# Designing a nanobody against a YdhG-like domain-containing protein

The nanobody covers a mostly helical surface of its target, a YdhG-like domain-containing protein, where nonpolar side chains lie among lysines and acidic residues. All structures and outcomes here are computed rather than measured, so read every effect on binding as a prediction.

Target sequence: MKSTDVFELVIQDFSEEIKNIAREIRNLVYKVFPEAVEVVWITQKNIGFGTGSKKKTEHFCWLMPATNHVTFGFNYGAELPDPKNLLEGTGKLFRHCKIKSIAALDNPDLIKLLKYATTYRVPTNK

Starting nanobody: EVQLVESGGGLVQAGGSLRLSCVASGINISTSGMAWYRQPPGNERDWVATIIEDRIGYADSVKGRFTVSRDNAKNTLYLQMNSLEPEDTATYYCWDLDTDIWGQGTLVTVSS

Numbering is sequential along each chain, not by an antibody scheme. Every replacement is in the binder, whose binding loops are CDR1, CDR2 and CDR3. Each design is compared with the parent sequence, the best so far, which changes only where stated.

## Design 1

Leu97 in CDR3 rests against target Ile111 and makes a backbone hydrogen bond to target Lys115. What does Leu97→Ile do to binding?

It greatly impairs predicted binding, leaving no reliable placement on the target. Isoleucine branches closer to the backbone, which this parent may accommodate poorly.

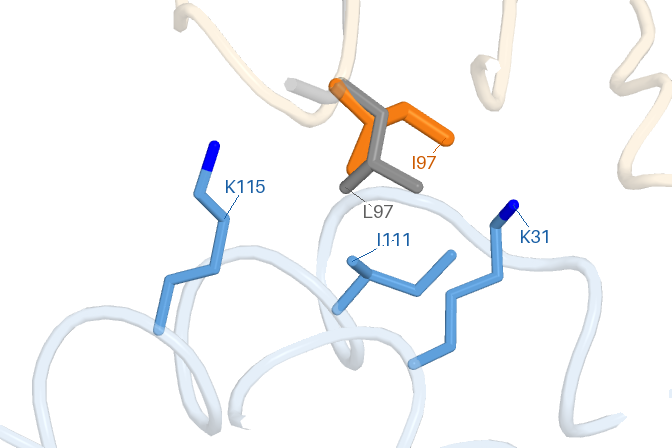
Leu97→Ile near target Lys31, Ile111 and Lys115, with the old side chain gray, the new one orange and target residues blue. Only one of the repeated predictions is pictured each time, with dashes for its possible hydrogen bonds; a bond that most other predictions lack is treated as absent in the text.

## Design 2

Gly57 in CDR2 grazes target Asp106. Is Gly57→Val deleterious to binding?

Yes, it is predicted to be severely deleterious, and the binder's position becomes uncertain. Valine may restrict the backbone while offering aspartate no polar partner.

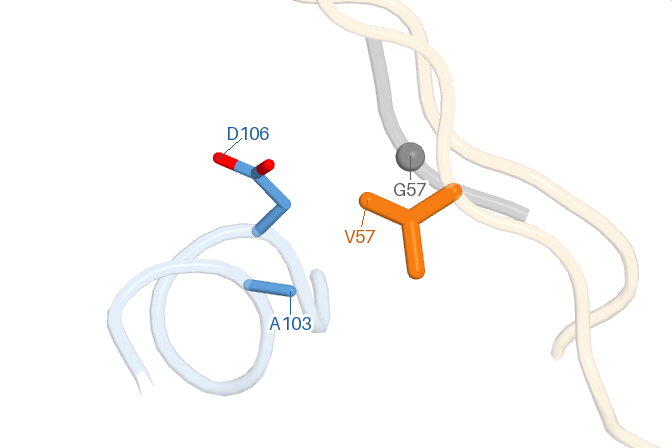
Gly57→Val near target Ala103 and Asp106.

## Design 3

Is the interaction likely to be reinforced by Gly57→His, at the same light contact with target Asp106?

No, it is likely to be badly undermined. No dependable complex emerges, so crowding by the ring is only a possible explanation.

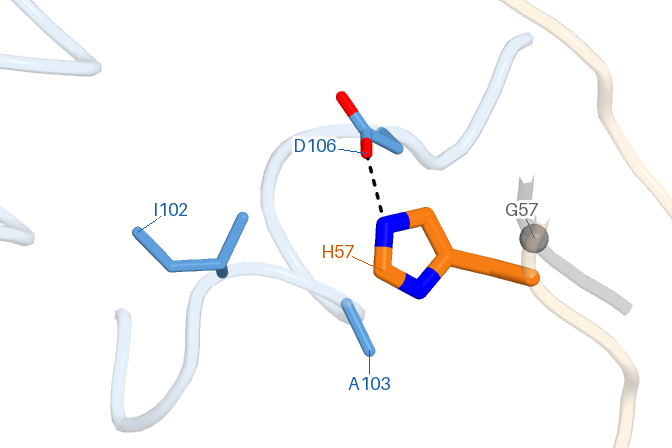
Gly57→His near target Ile102, Ala103 and Asp106.

## Design 4

Ala35 in CDR1 touches target Pro108. In CDR2, Arg55 forms salt bridges with target Glu24 and Asp106 and meets target Ile102, while Gly57 skims target Asp106. If we introduce Ala35→Met, Arg55→Tyr and Gly57→Asn, should we expect improvement?

No, expect a steep decline, with no clear binding arrangement. Losing arginine's charge could matter, but the three effects cannot be separated.

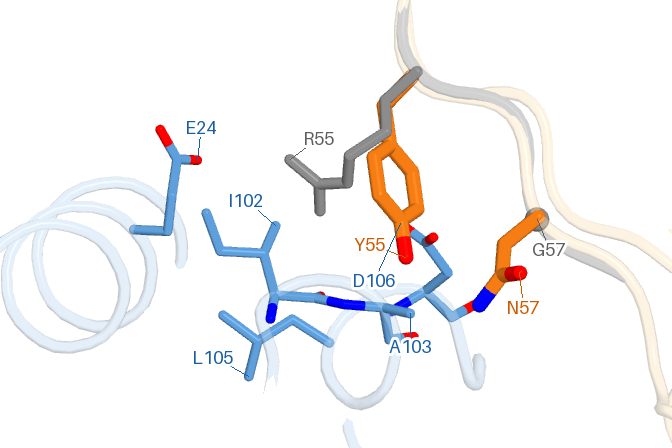
Arg55→Tyr and Gly57→Asn overlaid on the parent's pose, near target Glu24, Ile102 and Asp106.

## Design 5

Asn28 in CDR1 has no steady partner, Ile56 in CDR2 brushes target Asp106, and Leu97 meets target Ile111 and Lys115. True or false: Asn28→Asp, Ile56→Thr and Leu97→Arg together change binding very little.

False; modelled binding deteriorates sharply, and the binder cannot be placed reliably. Arginine may be unwelcome among the target's lysines, though the other replacements could contribute.

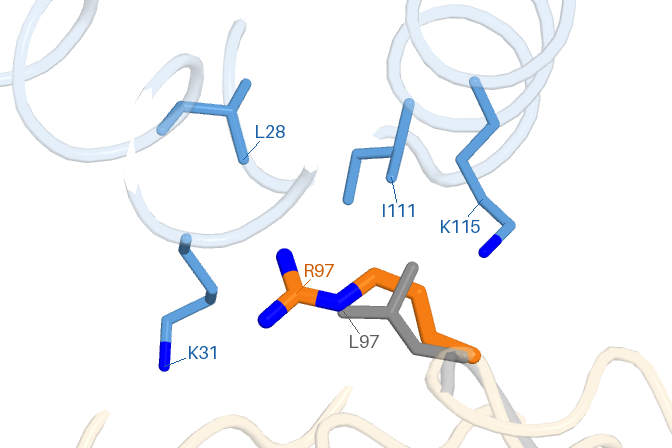
Leu97→Arg overlaid on the parent's pose, near target Lys31, Ile111 and Lys115.

## Design 6

Thr50 in CDR2 hydrogen-bonds to the backbone of target Asp106. What is Thr50→Ser likely to do to binding?

Likely nothing, so threonine stays. Serine keeps the bond, and binder Glu53 settles against target Lys31. Threonine's methyl group apparently adds little here.

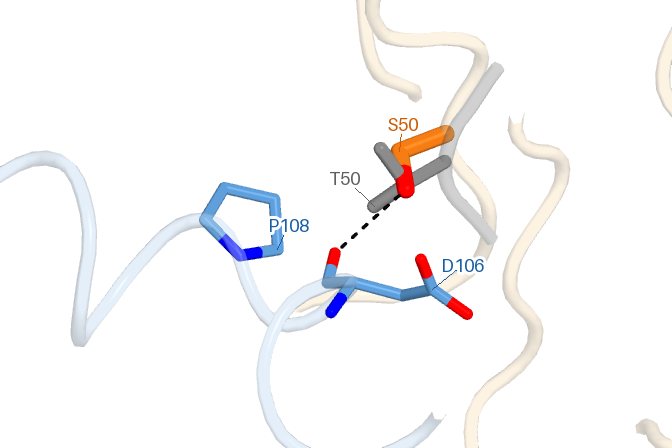
Thr50→Ser near target Asp106 and Pro108.

## Design 7

Binder Thr31 in CDR1 lacks a steady contact, Glu53 in CDR2 just reaches target Lys31, and Leu97 meets target Ile111 and Lys115. How do Thr31→Asp, Glu53→Asp and Leu97→Phe affect binding?

They greatly impair predicted binding. Phenylalanine may be too bulky, but without a trustworthy complex or separate tests, the cause stays open.

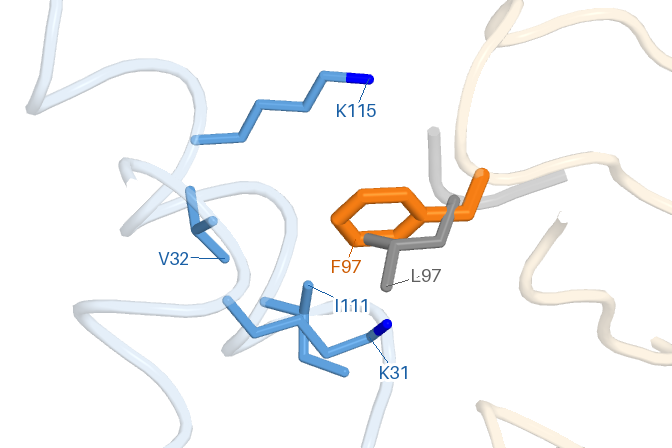
Leu97→Phe near target Lys31, Val32, Ile111 and Lys115.

## Design 8

Arg55 pairs with target Glu24 and Asp106 and lies against target Ile102. Is Arg55→Asn deleterious?

Yes, the predicted loss is large, and no convincing placement remains. Short, neutral asparagine cannot form those salt bridges, which suggests that they anchor the loop.

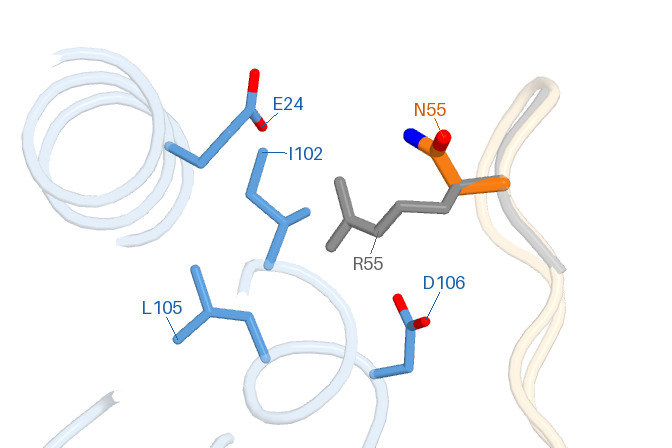
Arg55→Asn overlaid on the parent's pose, near target Glu24, Ile102 and Asp106.

## Design 9

Leu97 contacts target Ile111 and Lys115. Is Leu97→Thr likely to reinforce the interaction?

No, it is likely to undermine it severely, leaving the complex unresolved. Smaller, polar threonine probably covers the target's isoleucine poorly.

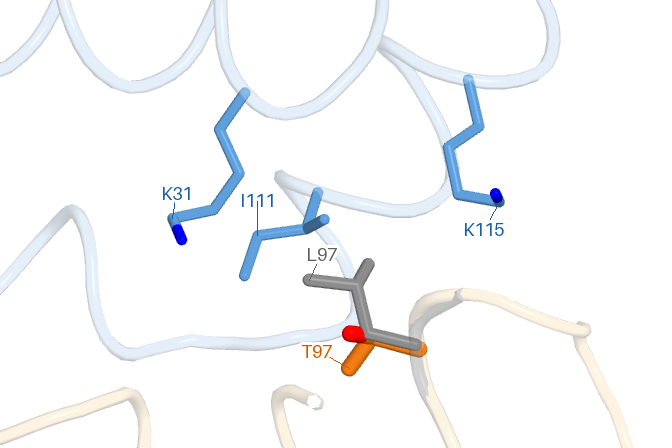
Leu97→Thr overlaid on the parent's pose, near target Lys31, Ile111 and Lys115.

## Design 10

Glu53 makes glancing contact with target Lys31. If we introduce Glu53→Leu, should we expect the binder to improve?

Yes, a large improvement is expected, and this becomes the parent sequence. Leu53 nestles against target Asn27, Leu28 and Lys31. This helix face seems to prefer a nonpolar partner, which can cover both leucine and the hydrocarbon stem of lysine.

Elsewhere, binder Thr31 gains a backbone hydrogen bond to target Lys31, framework Trp47 bonds to target Asn107, and Thr50 meets target Pro108. Leu97 loses its bond to target Lys115.

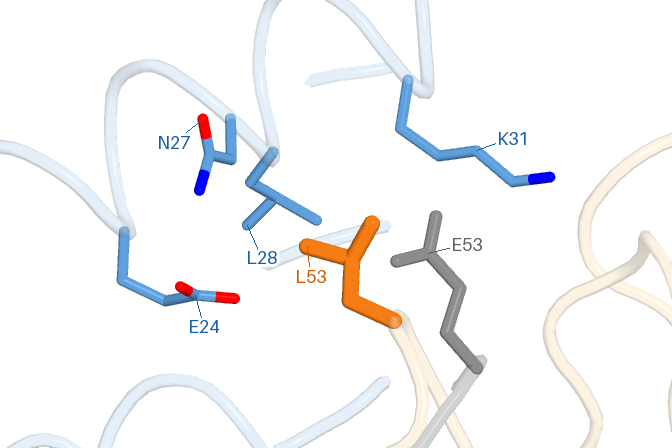
Glu53→Leu near target Asn27, Leu28 and Lys31, with the old binder overlaid on the new pose.

## Design 11

Gly57 still grazes target Asp106. True or false: Gly57→Asn changes binding very little.

False; predicted binding deteriorates. Asn57 touches and hydrogen-bonds to target Asp106, binder Asp100 pairs with target Lys112, and Leu97 regains its backbone bond. However, binder Trp47 loses its contacts with target Asp106 and Asn107. In this parent, those losses may outweigh the gains.

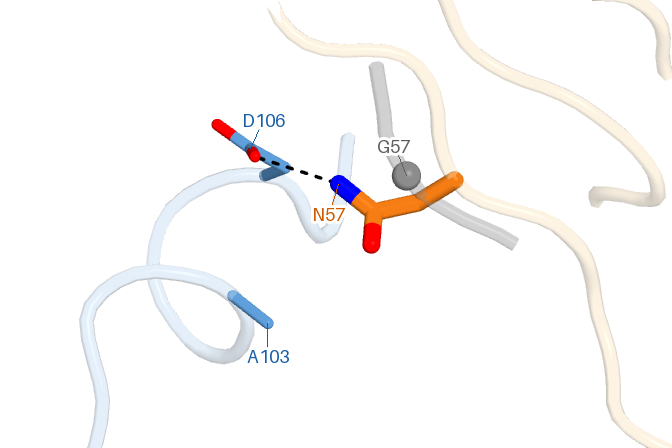
Gly57→Asn near target Ala103 and Asp106.

## Design 12

Ser32 in CDR1 brushes target Lys31, Thr50 engages target Asp106 and Pro108, and Leu97 now lies against target Lys31 and Ile111. What are Ser32→Asn, Thr50→Leu and Leu97→Ile likely to do to binding?

Likely enhance it, and all three enter the parent sequence. Leu50 trades a hydrogen bond for close contact with target Asp106, Pro108 and Ile111. Ile97 touches target Ile111 and restores the backbone bond to target Lys115, while Asn32 remains peripheral. Binder Trp47 again lets go of target Asp106 and Asn107.

Better nonpolar coverage may explain the gain, though no replacement earns sole credit. Leu97→Ile, harmful alone in the starting sequence, is tolerated in this company.

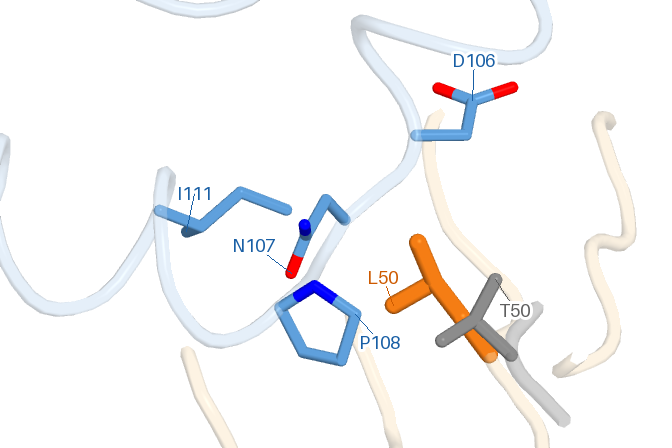
Thr50→Leu near target Asp106, Pro108 and Ile111.

## Design 13

Asn32 skims target Lys31, Leu50 covers target Asp106, Pro108 and Ile111, and Ile52 in CDR2 meets target Lys31 and Ile111. How do Asn32→Tyr, Leu50→Pro and Ile52→Arg affect binding?

They greatly impair modelled binding. Tyr32 leans on target Lys31, and Arg52 forms salt bridges with target Glu24 and Asp106. Yet neither Pro50 nor Arg52 covers target Ile111, and Leu53 leaves target Asn27 and Leu28. The new charge pairs apparently cannot repay the lost packing.

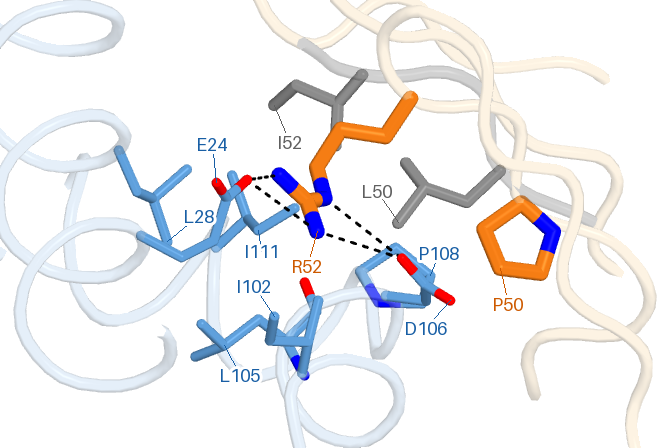
Ile52→Arg and Leu50→Pro near target Glu24, Asp106, Pro108 and Ile111.

## Design 14

Ala35 sits against target Pro108. Is Ala35→His deleterious to binding?

Yes, it is predicted to be highly deleterious, with no credible docking position. There is probably too little room for a ring.

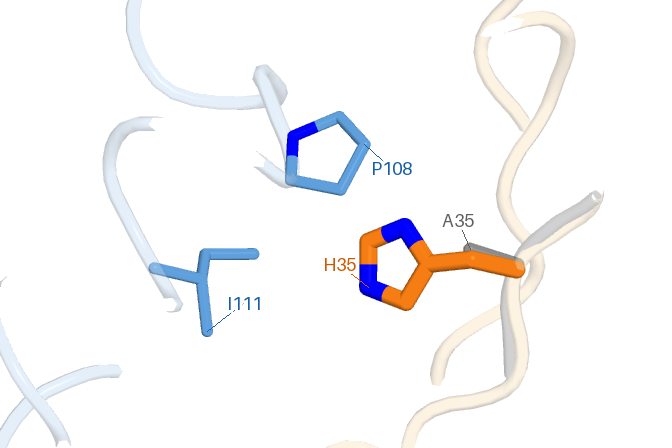
Ala35→His overlaid on the parent's pose, near target Pro108 and Ile111.

## Design 15

Ile97 touches target Ile111 and bonds to target Lys115. Is Ile97→Val likely to reinforce the interaction?

No, it likely leaves it as is, and isoleucine stays. Valine keeps the backbone bond but loses contact with target Ile111, perhaps at little cost because binder Leu50 and Ile52 also cover that residue.

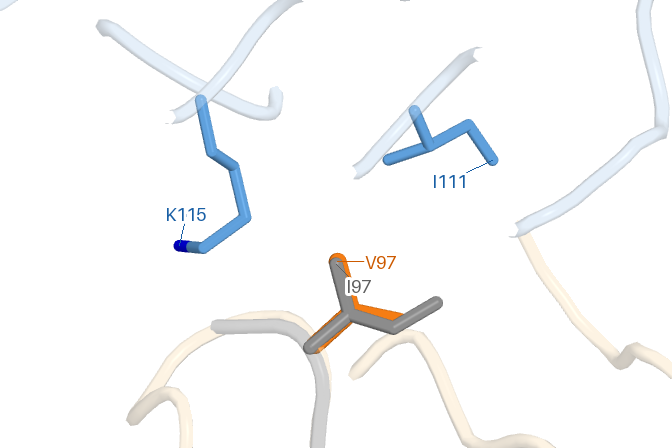
Ile97→Val near target Ile111 and Lys115.

## Design 16

Gly57 now has no steady contact with the target. If we introduce Gly57→Asn into this parent, should we expect improvement?

Yes, improvement is expected, and Asn57 joins the parent sequence. It rests against target Asp106 and hydrogen-bonds to the backbones of target Ala103 and Asp106. Compared with Design 11, the bonding differs and the Trp47 contacts lost there are already absent, which may explain the reversal.

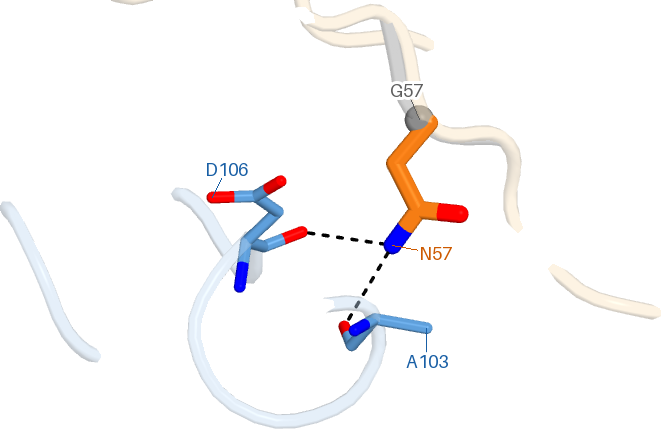
Gly57→Asn near target Ala103 and Asp106.

## Design 17

Leu50 spans target Asp106, Pro108 and Ile111. True or false: Leu50→Thr changes binding very little.

False; computed binding deteriorates greatly. Thr50 retains only target Pro108, while Ile52 loses target Ile111 and Leu53 loses target Asn27. This isolated reversal suggests that leucine both fills space and positions its neighbours.

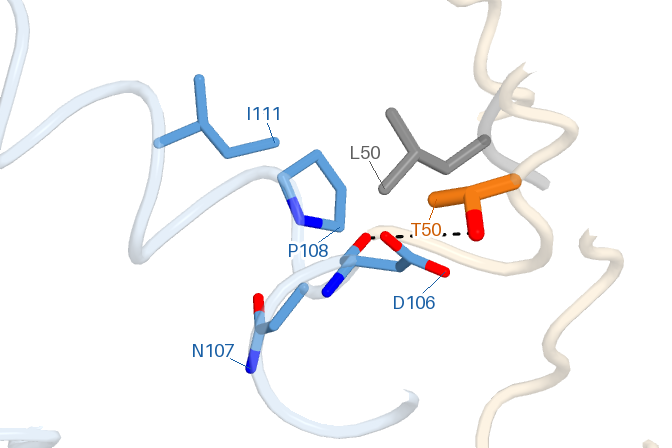
Leu50→Thr near target Asp106, Pro108 and Ile111.

## Design 18

Leu50 covers target Asp106, Pro108 and Ile111, Ile52 shares that last contact, and Arg55 engages target Glu24, Ile102 and Asp106. What are Leu50→Pro, Ile52→Leu and Arg55→Leu likely to do to binding?

Likely diminish it drastically, with no well-defined complex. Lost salt bridges and a backbone constrained by proline are both plausible causes.

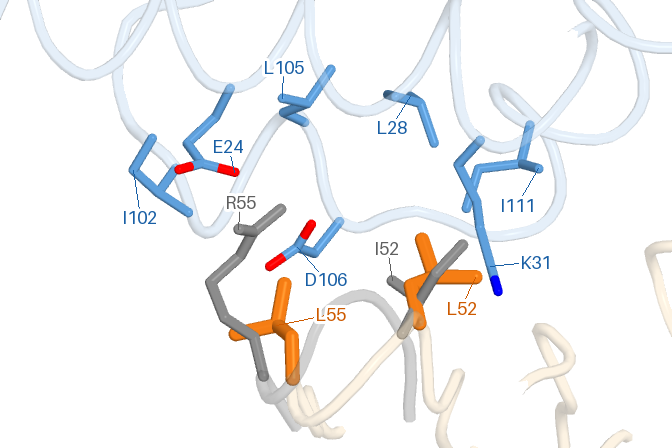
Arg55→Leu and Ile52→Leu overlaid on the parent's pose, near target Glu24, Asp106 and Ile111.

## Design 19

Asn32 brushes target Lys31, Leu53 covers target Asn27, Leu28 and Lys31, and Asn57 bonds to target Ala103 and Asp106. What do Asn32→Gly, Leu53→Ile and Asn57→Arg do to binding?

They greatly impair predicted binding. Arg57 gains a salt bridge with target Asp106 but lacks asparagine's backbone bonds. Gly32 and Ile53 scarcely reach target Lys31, and binder Leu50 and Ile52 lose target Ile111. CDR2 seems to fit less snugly, though no single replacement can be blamed.

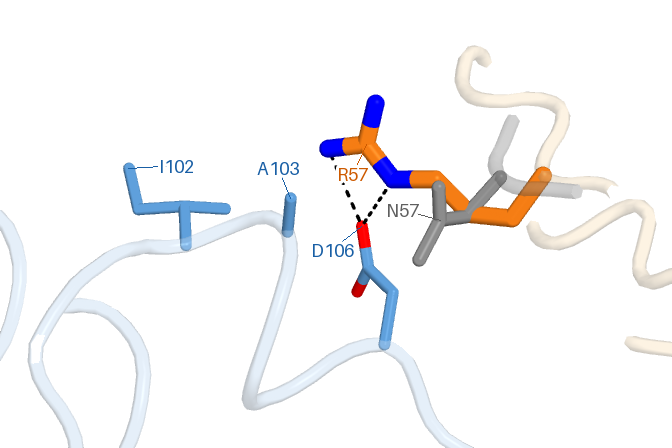
Asn57→Arg near target Ile102, Ala103 and Asp106.

## What this target wants

The best overall is Design 16, predicted to bind far better than the start. It carries Ser32→Asn, Thr50→Leu, Glu53→Leu, Gly57→Asn and Leu97→Ile.

Final nanobody: EVQLVESGGGLVQAGGSLRLSCVASGINISTNGMAWYRQPPGNERDWVALIILDRINYADSVKGRFTVSRDNAKNTLYLQMNSLEPEDTATYYCWDIDTDIWGQGTLVTVSS

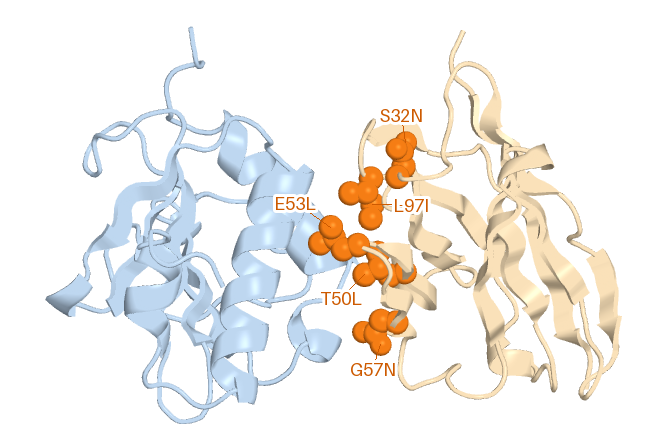
The final complex, with the target pale blue, the binder pale orange and side chains that differ from the start as orange spheres.

The predictions favor a nonpolar core in CDR2: Leu53 against target Asn27, Leu28 and Lys31, Leu50 over target Pro108 and Ile111, and Ile52 beside it. At the polar edge, they favor long, positive Arg55 for target Glu24 and Asp106 and, once the core is established, Asn57 for the target's backbone.

Small Ala35 and the binder's aromatic Tyr37, Trp47 and Trp95 surround target Pro108, while framework Arg45 and Asp46 hold target Lys84. Binder position 97 suits an aliphatic residue, with isoleucine or valine serving in the improved interface.

The predictions argue against bulk at binder position 35, loss of charge at 55, and salt bridges gained at the expense of nonpolar packing. They also favor retesting positions 57 and 97 whenever their surroundings change.